# A minibinder interface with a phosphotransferase system IIA component

The starting design is a 93-residue minibinder that lays a helix and the edges of two strands against its target, a phosphotransferase system IIA component from Vibrionales.

Target sequence, possibly a single domain: MVIQFSGGKIIVTPHEVVVRLGHDNRVTLQAQAEAITLMGKGANVMIANGSESKWSVKLDDEEQLSAIAQTLGCDLL

Starting design: SAADARMLAALDRASREAEAEGDVEQVVVVEPRAASAGPRSRPTIDLSDGRTLRIDGLNPARVADLPRDDDGISWRPSPDFPGYLVILIRRPQ

In silico complex, binder last:
Amino acid sequence: MVIQFSGGKIIVTPHEVVVRLGHDNRVTLQAQAEAITLMGKGANVMIANGSESKWSVKLDDEEQLSAIAQTLGCDLL
Amino acid sequence: SAADARMLAALDRASREAEAEGDVEQVVVVEPRAASAGPRSRPTIDLSDGRTLRIDGLNPARVADLPRDDDGISWRPSPDFPGYLVILIRRPQ
Repeated sequence: MVIQFSGGKIIVTPHEVVVRLGHDNRVTLQAQAEAITLMGKGANVMIANGSESKWSVKLDDEEQLSAIAQTLGCDLL
Repeated sequence: SAADARMLAALDRASREAEAEGDVEQVVVVEPRAASAGPRSRPTIDLSDGRTLRIDGLNPARVADLPRDDDGISWRPSPDFPGYLVILIRRPQ
């Protein structure tokens, strides 16, 4: 699944998330699905916090967060 | 978790600073993992000269030794969380 948002695009599979940021996709983030926390309720943040990945990025709305949550099979907080 | 709360606080602070600067489209907060720096290491920044900067290989306290801006993308230490790096992506001109 590919989600377009204001900061770039998010490539989501059941196993991992890849974020490509900027007009030219020059910044790349990655995390395993198990490392992802999705925070809605006005925050609209995706956090990676695992042994291999530690980063955070804002998304545009809860709809984007919900789509990621469904693909990963995790809760939206 | 406490780690998630720290990350969220760092992102909130960096976002407020970026909003005050203007012209910033996206902000990312990263905690570099120097022990895992390798060819598969993420996060990365593709520089305009064709090199790939691997964030996990960086010491945020030594970021002054690197280019701090490259064609609309900049990176700097987080002011409140010295182990974190803030990446700023500016709107295209």

Binder strand 1 pairs with the target backbone at Lys54 and Ser56, and strand 2 at Arg26 and Thr28. Helix 1 covers target Val45, Ile47 and Lys54 through Lys58, while binder Asp70 and Asp71 form salt bridges with target Arg26. All structures and binding effects here are computed rather than measured, and may be mistaken.

Each design is compared with the parent sequence, the best so far, and its swaps are carried forward only where stated.

## Helix 1, the strands and their loops

The first design combines D4T, L11D and V29M. Binder Asp4 contacts target Ile47 and Asn49, Leu11 lies against target Val45 and Ser56 through Lys58, and Val29 pairs with the target's Ser56 backbone. Predicted affinity falls sharply. The pairing survives, but Thr4 loses the Asn49 hydrogen bond and Asp11 only hydrogen-bonds to Ser56. A charge beside the target's valines may be costly, though its effect is not isolated.

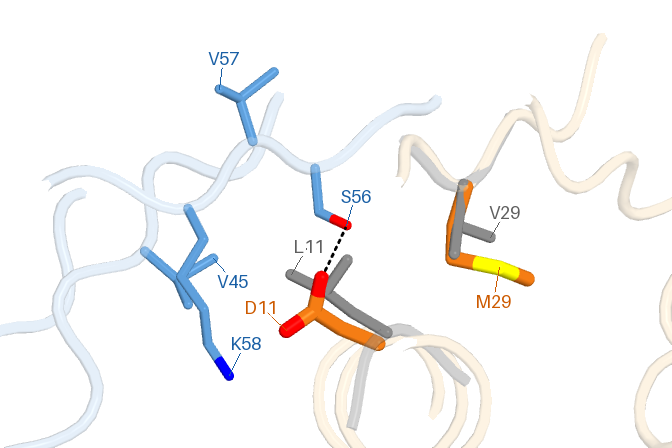
L11D and V29M beside target Val45 and Ser56 through Lys58, with old side chains gray, new ones orange and target residues blue. The close-ups each come from a single predicted structure, whose polar contacts are dashed; the text goes by what most predictions agree on, which may be fewer bonds.

The next swaps are V29I, R33T and D46E. Binder Val29 and Asp46 pair with target Ser56 and Arg26, while Arg33 reaches target Gly50, Ser51 and Lys54. Predicted affinity is essentially unchanged. Thr33 keeps only the Lys54 contact, but both pairings persist, probably because they depend on backbone atoms.

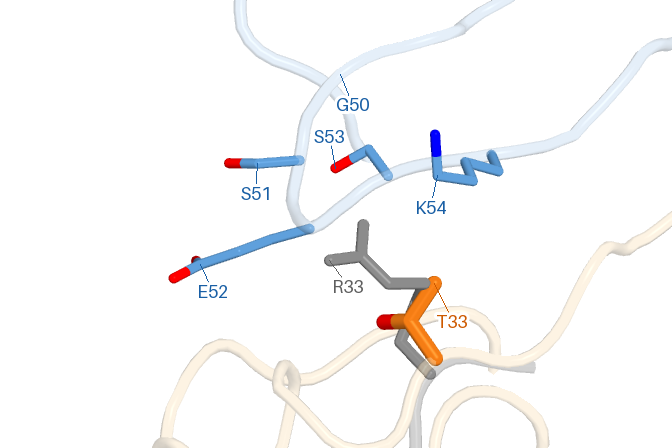
R33T beside target Gly50 through Lys54.

S48D, I89Y and P92N alter binder residues that respectively graze target Arg26, rest against Leu21 and Val27, and touch His23. This is a much poorer predicted binder. Although Asp48 gains a salt bridge to Arg26, Tyr89 leaves the hydrophobic pair for target Gly22 and Asp24. Its ring may be too large for the original site.

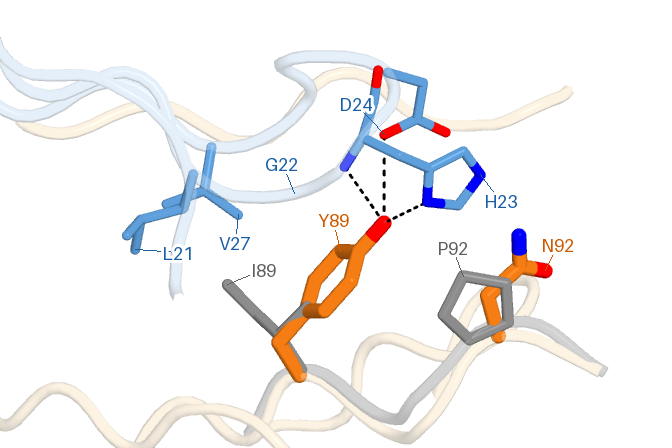
I89Y and P92N near target Leu21 through Asp24 and Val27.

L11T alone replaces the leucine covering target Val45 and Ser56 through Lys58. Predicted affinity holds steady. Thr11 contacts only Ser56, adding a hydrogen bond there, so leucine's wider packing appears dispensable or compensated.

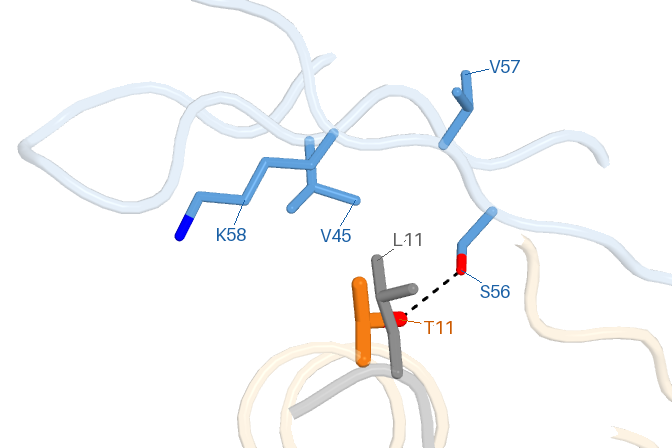
L11T facing target Val45 and Ser56 through Lys58.

## Around target Arg26 and Lys54

I73T changes a binder isoleucine that sits against target Arg26 and Val27. Predicted affinity falls. Thr73 only skims Val27, and binder Asp46 and Asp70 lose some backbone hydrogen bonding to Arg26. The larger nonpolar side chain probably helps position that arginine.

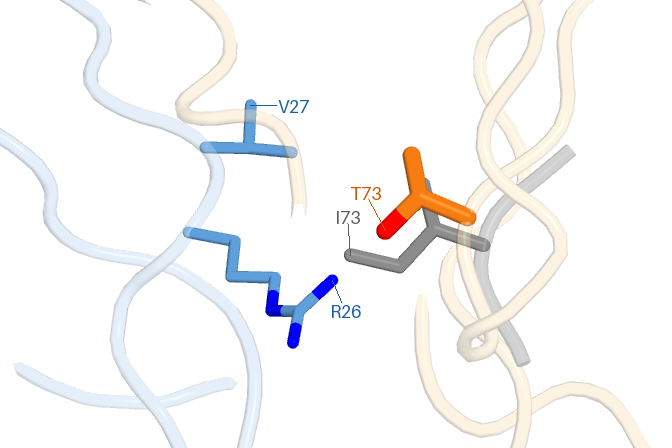
I73T beside target Arg26 and Val27.

Binder Leu47, which only brushes target Arg26, becomes glutamine in L47Q. The result is a poorer predicted binder. Gln47 makes the same marginal contact, so the interface offers no clear explanation; leucine may support the binder's own fold.

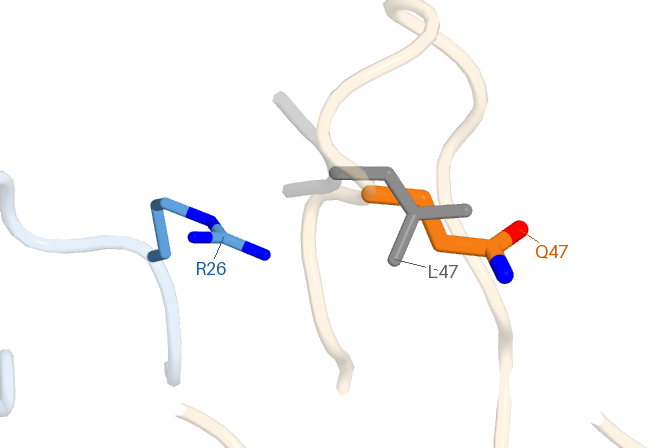
L47Q near target Arg26.

S1T, V30E and I89L come together. Binder Ser1 grazes target Asn49, Val30 grazes target Lys54 and Trp55, and Ile89 meets target Leu21 and Val27. Predicted affinity falls steeply. Thr1 has no lasting contact, Glu30 lies against Trp55, and Leu89 keeps both partners. Partial burial of the glutamate is one possible cause, but the contacts do not settle it.

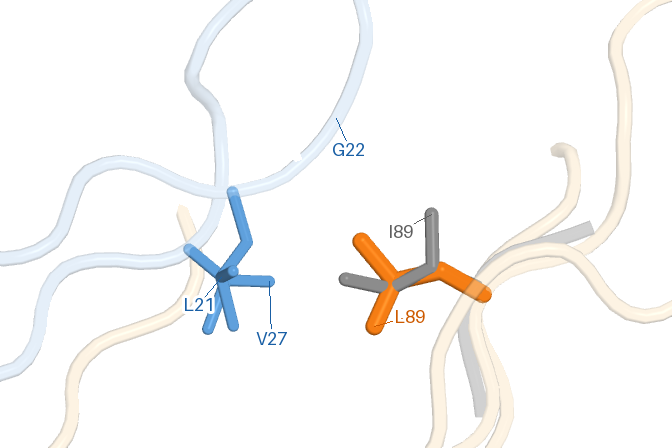
I89L with target Leu21, Gly22 and Val27.

V29D, E31K and L47K change the binder residues paired with target Ser56 and Lys54, plus the leucine near target Arg26. The design is a far poorer predicted binder. It cannot be placed reliably on the target, so its contacts are unknown. Altered charges may destabilize the pairing strands.

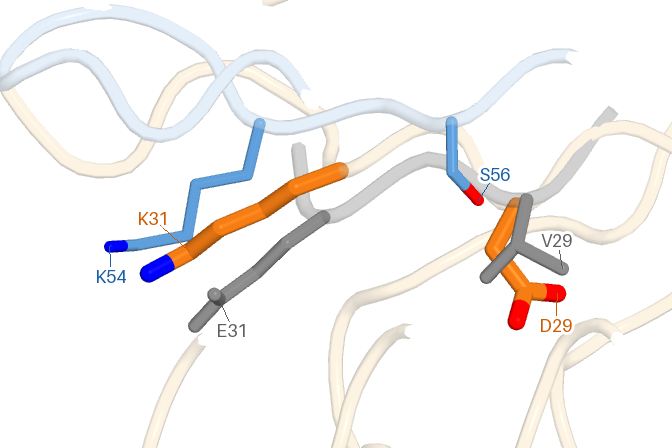
V29D and E31K with target Lys54 and Ser56.

R33N shortens the binder arginine that hydrogen-bonds to the backbone of target Gly50 and Ser51 and leans on Lys54. Predicted affinity rises, and R33N joins the parent sequence. Asn33 keeps the Ser51 bond, while binder Val30 settles against target Trp55. A compact amide may hold this loop with less loss of flexibility than arginine, while making a bond that threonine lacks.

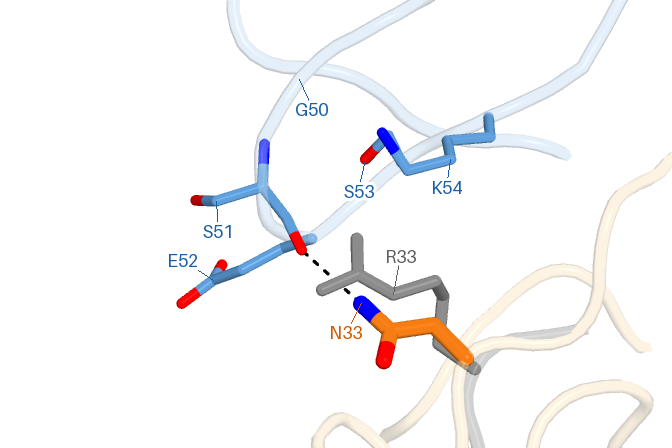
R33N beside target Gly50 through Lys54.

The following design carries S15T, E31R and D46P. Binder Ser15 lightly contacts target Lys58, while Glu31 and Asp46 pair with target Lys54 and Arg26. There is a large fall in predicted affinity. Thr15 and Arg31 preserve their contacts, but Pro46 loses its backbone pairing. Proline lacks an amide hydrogen, making it a plausible cause.

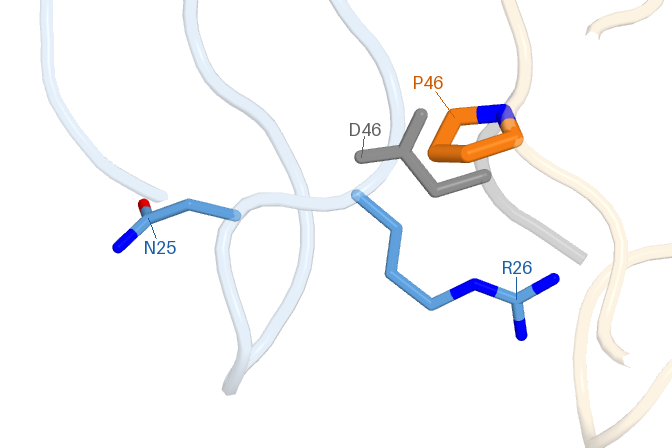
D46P beside target Asn25 and Arg26.

## The helix face and strand 2

M7F, T44V and I73D affect separate patches. Binder Met7 covers target Ile47 and Lys54 through Ser56, Thr44 pairs with target Thr28, and Ile73 touches target Arg26 and Val27. Predicted affinity falls greatly. Val44 stays paired, but Phe7 loses Ile47 and Asp73 disengages. Lost nonpolar packing probably contributes, consistent with I73T.

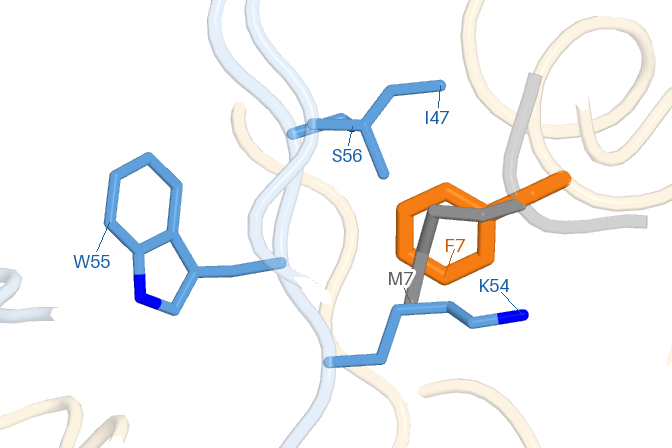
M7F with target Ile47 and Lys54 through Ser56.

S15E, R42Y and D70F replace binder residues that respectively brush target Lys58, lie across Thr28 and Gln30, and bond to Arg26. This design is a poorer predicted binder. Glu15 rests against Lys58 and Tyr42 retains its partners, but Phe70 gives up the salt bridge and backbone hydrogen bond. A looser hold on Arg26 may contribute, although no swap is isolated.

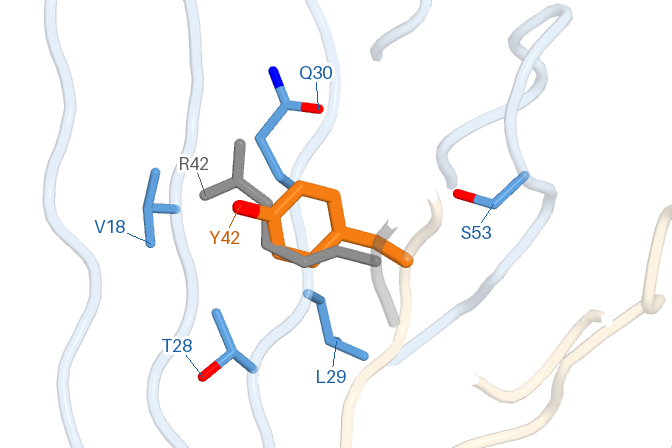
R42Y near target Thr28, Leu29 and Gln30.

L11Y puts an aromatic ring where leucine meets target Val45 and Ser56 through Lys58. Predicted affinity stays about level. Tyr11 keeps these contacts and hydrogen-bonds to the Lys58 backbone, suggesting room for a larger neutral side chain.

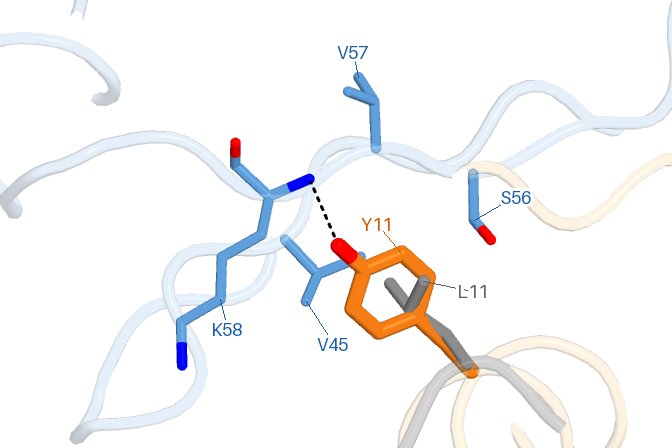
L11Y facing target Val45 and Ser56 through Lys58.

L11K replaces the same leucine, on the same target patch, with lysine. Predicted affinity falls sharply. Lys11 touches only target Ser56. Since threonine loses similar packing without penalty, the likelier problem is charge beside the target's valines and Lys58.

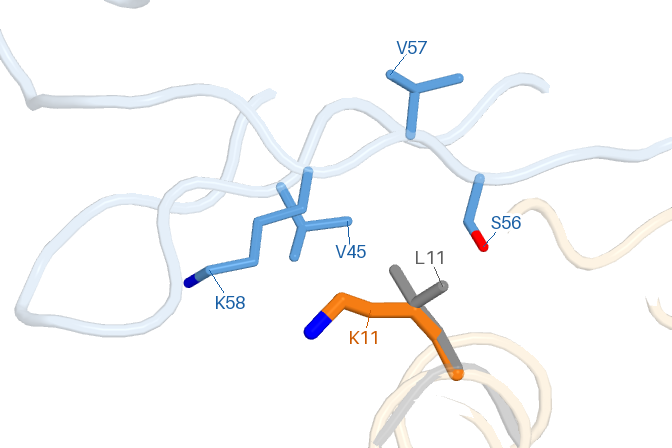
L11K facing target Val45 and Ser56 through Lys58.

## Strands 2 and 5 and the interface rim

A3L, R42Q and D71R alter binder residues that respectively skim target Asn49, contact Thr28 and Gln30, and form a salt bridge with Arg26. A poorer predicted binder results. Leu3 gains packing against Asn49, but Gln42 makes only faint contacts and Arg71 loses the salt bridge. Either loss could outweigh the gain.

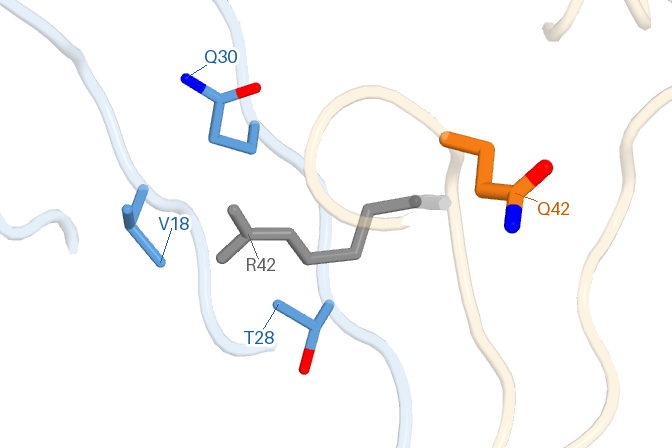
R42Q near target Val18, Thr28 and Gln30.

Another design combines A3S, P43V and D56R. Binder Ala3 and Asp56 graze target Asn49 and Glu52, respectively, and Pro43 rests on target Leu29. Predicted affinity rises, and all three swaps enter the parent sequence. Ser3 hydrogen-bonds to target Lys54, Val43 spans target Leu29 and Trp55, and Arg56 forms a salt bridge with Glu52. Complementary charge and broader nonpolar packing may both help, but their shares are unknown.

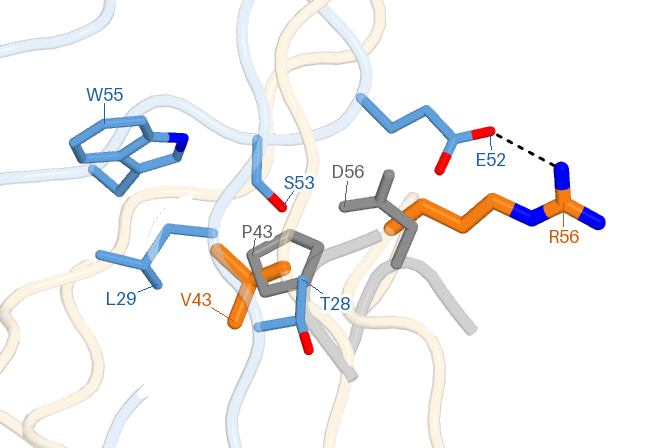
P43V and D56R near target Leu29, Glu52 and Trp55.

I89V trims the binder side chain touching target Leu21 and Val27. Predicted affinity hardly moves. Val89 retains only Val27, suggesting that this position's Leu21 contact is expendable.

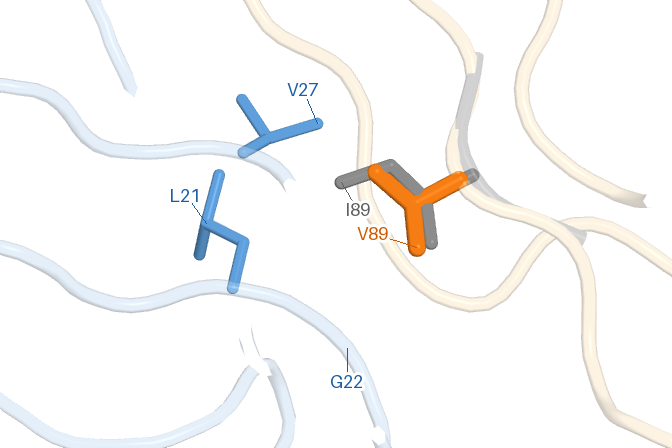
I89V with target Leu21, Gly22 and Val27.

R13E and D70R then accompany I89V. Binder Arg13 has no lasting target contact, Asp70 bonds to target Arg26, and Ile89 meets target Leu21 and Val27. The design is a comparable predicted binder. Neither Glu13 nor Arg70 engages the target, and Val89 keeps Val27. The Asp70 salt bridge thus seems dispensable here, perhaps offset by a new one between binder Glu31 and target Lys54.

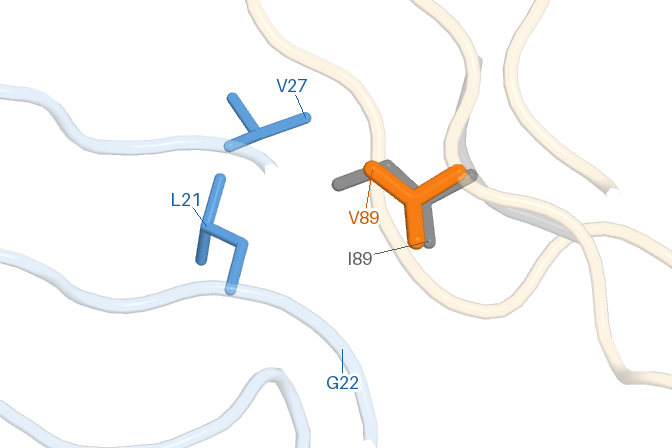
I89V in the combined design, with target Leu21, Gly22 and Val27.

## The whole interface

The best predicted binder overall carries A3S, R33N, P43V and D56R.

Final sequence: SASDARMLAALDRASREAEAEGDVEQVVVVEPNAASAGPRSRVTIDLSDGRTLRIRGLNPARVADLPRDDDGISWRPSPDFPGYLVILIRRPQ

In its confidently modelled interface, strand 2 pairing extends to target Gln30 and Gln32, and binder Asn33, Ser41, Arg54 and Arg56 gather around the target's Gly50 to Glu52 loop.

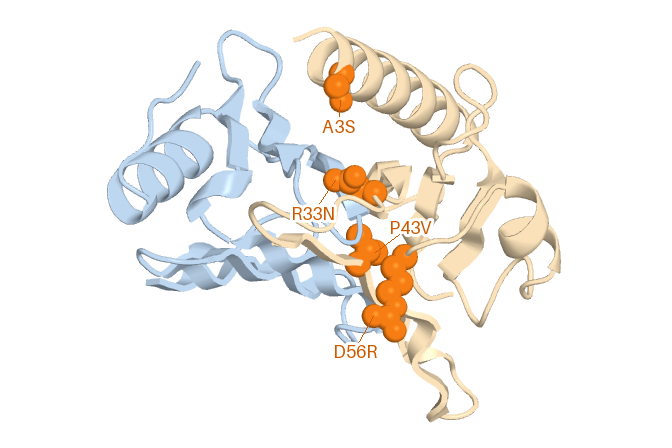
The final complex, with the target pale blue, the binder pale orange and side chains that differ from the start as orange spheres.

The predictions favor a binder that pairs with both target strand edges, through binder positions 29 and 31 on one side and 44 and 46 on the other. Nonpolar side chains support this pairing: Met7 against target Ile47 and Trp55, Ile73 against target Arg26 and Val27, and isoleucine or valine at 89. Binder position 11 accepts neutral residues of varied size, and 47 prefers leucine to glutamine. Asparagine is favored at 33, as is the combination of Ser3, Val43 and Arg56, the last facing target Glu52.

The clearest things to avoid are lysine at binder position 11 and a small polar residue at 73. Designs with several swaps also argue, less firmly, against acidic residues at 11, 29 or 30, proline at 46, tyrosine at 89 and charge reversal at 71.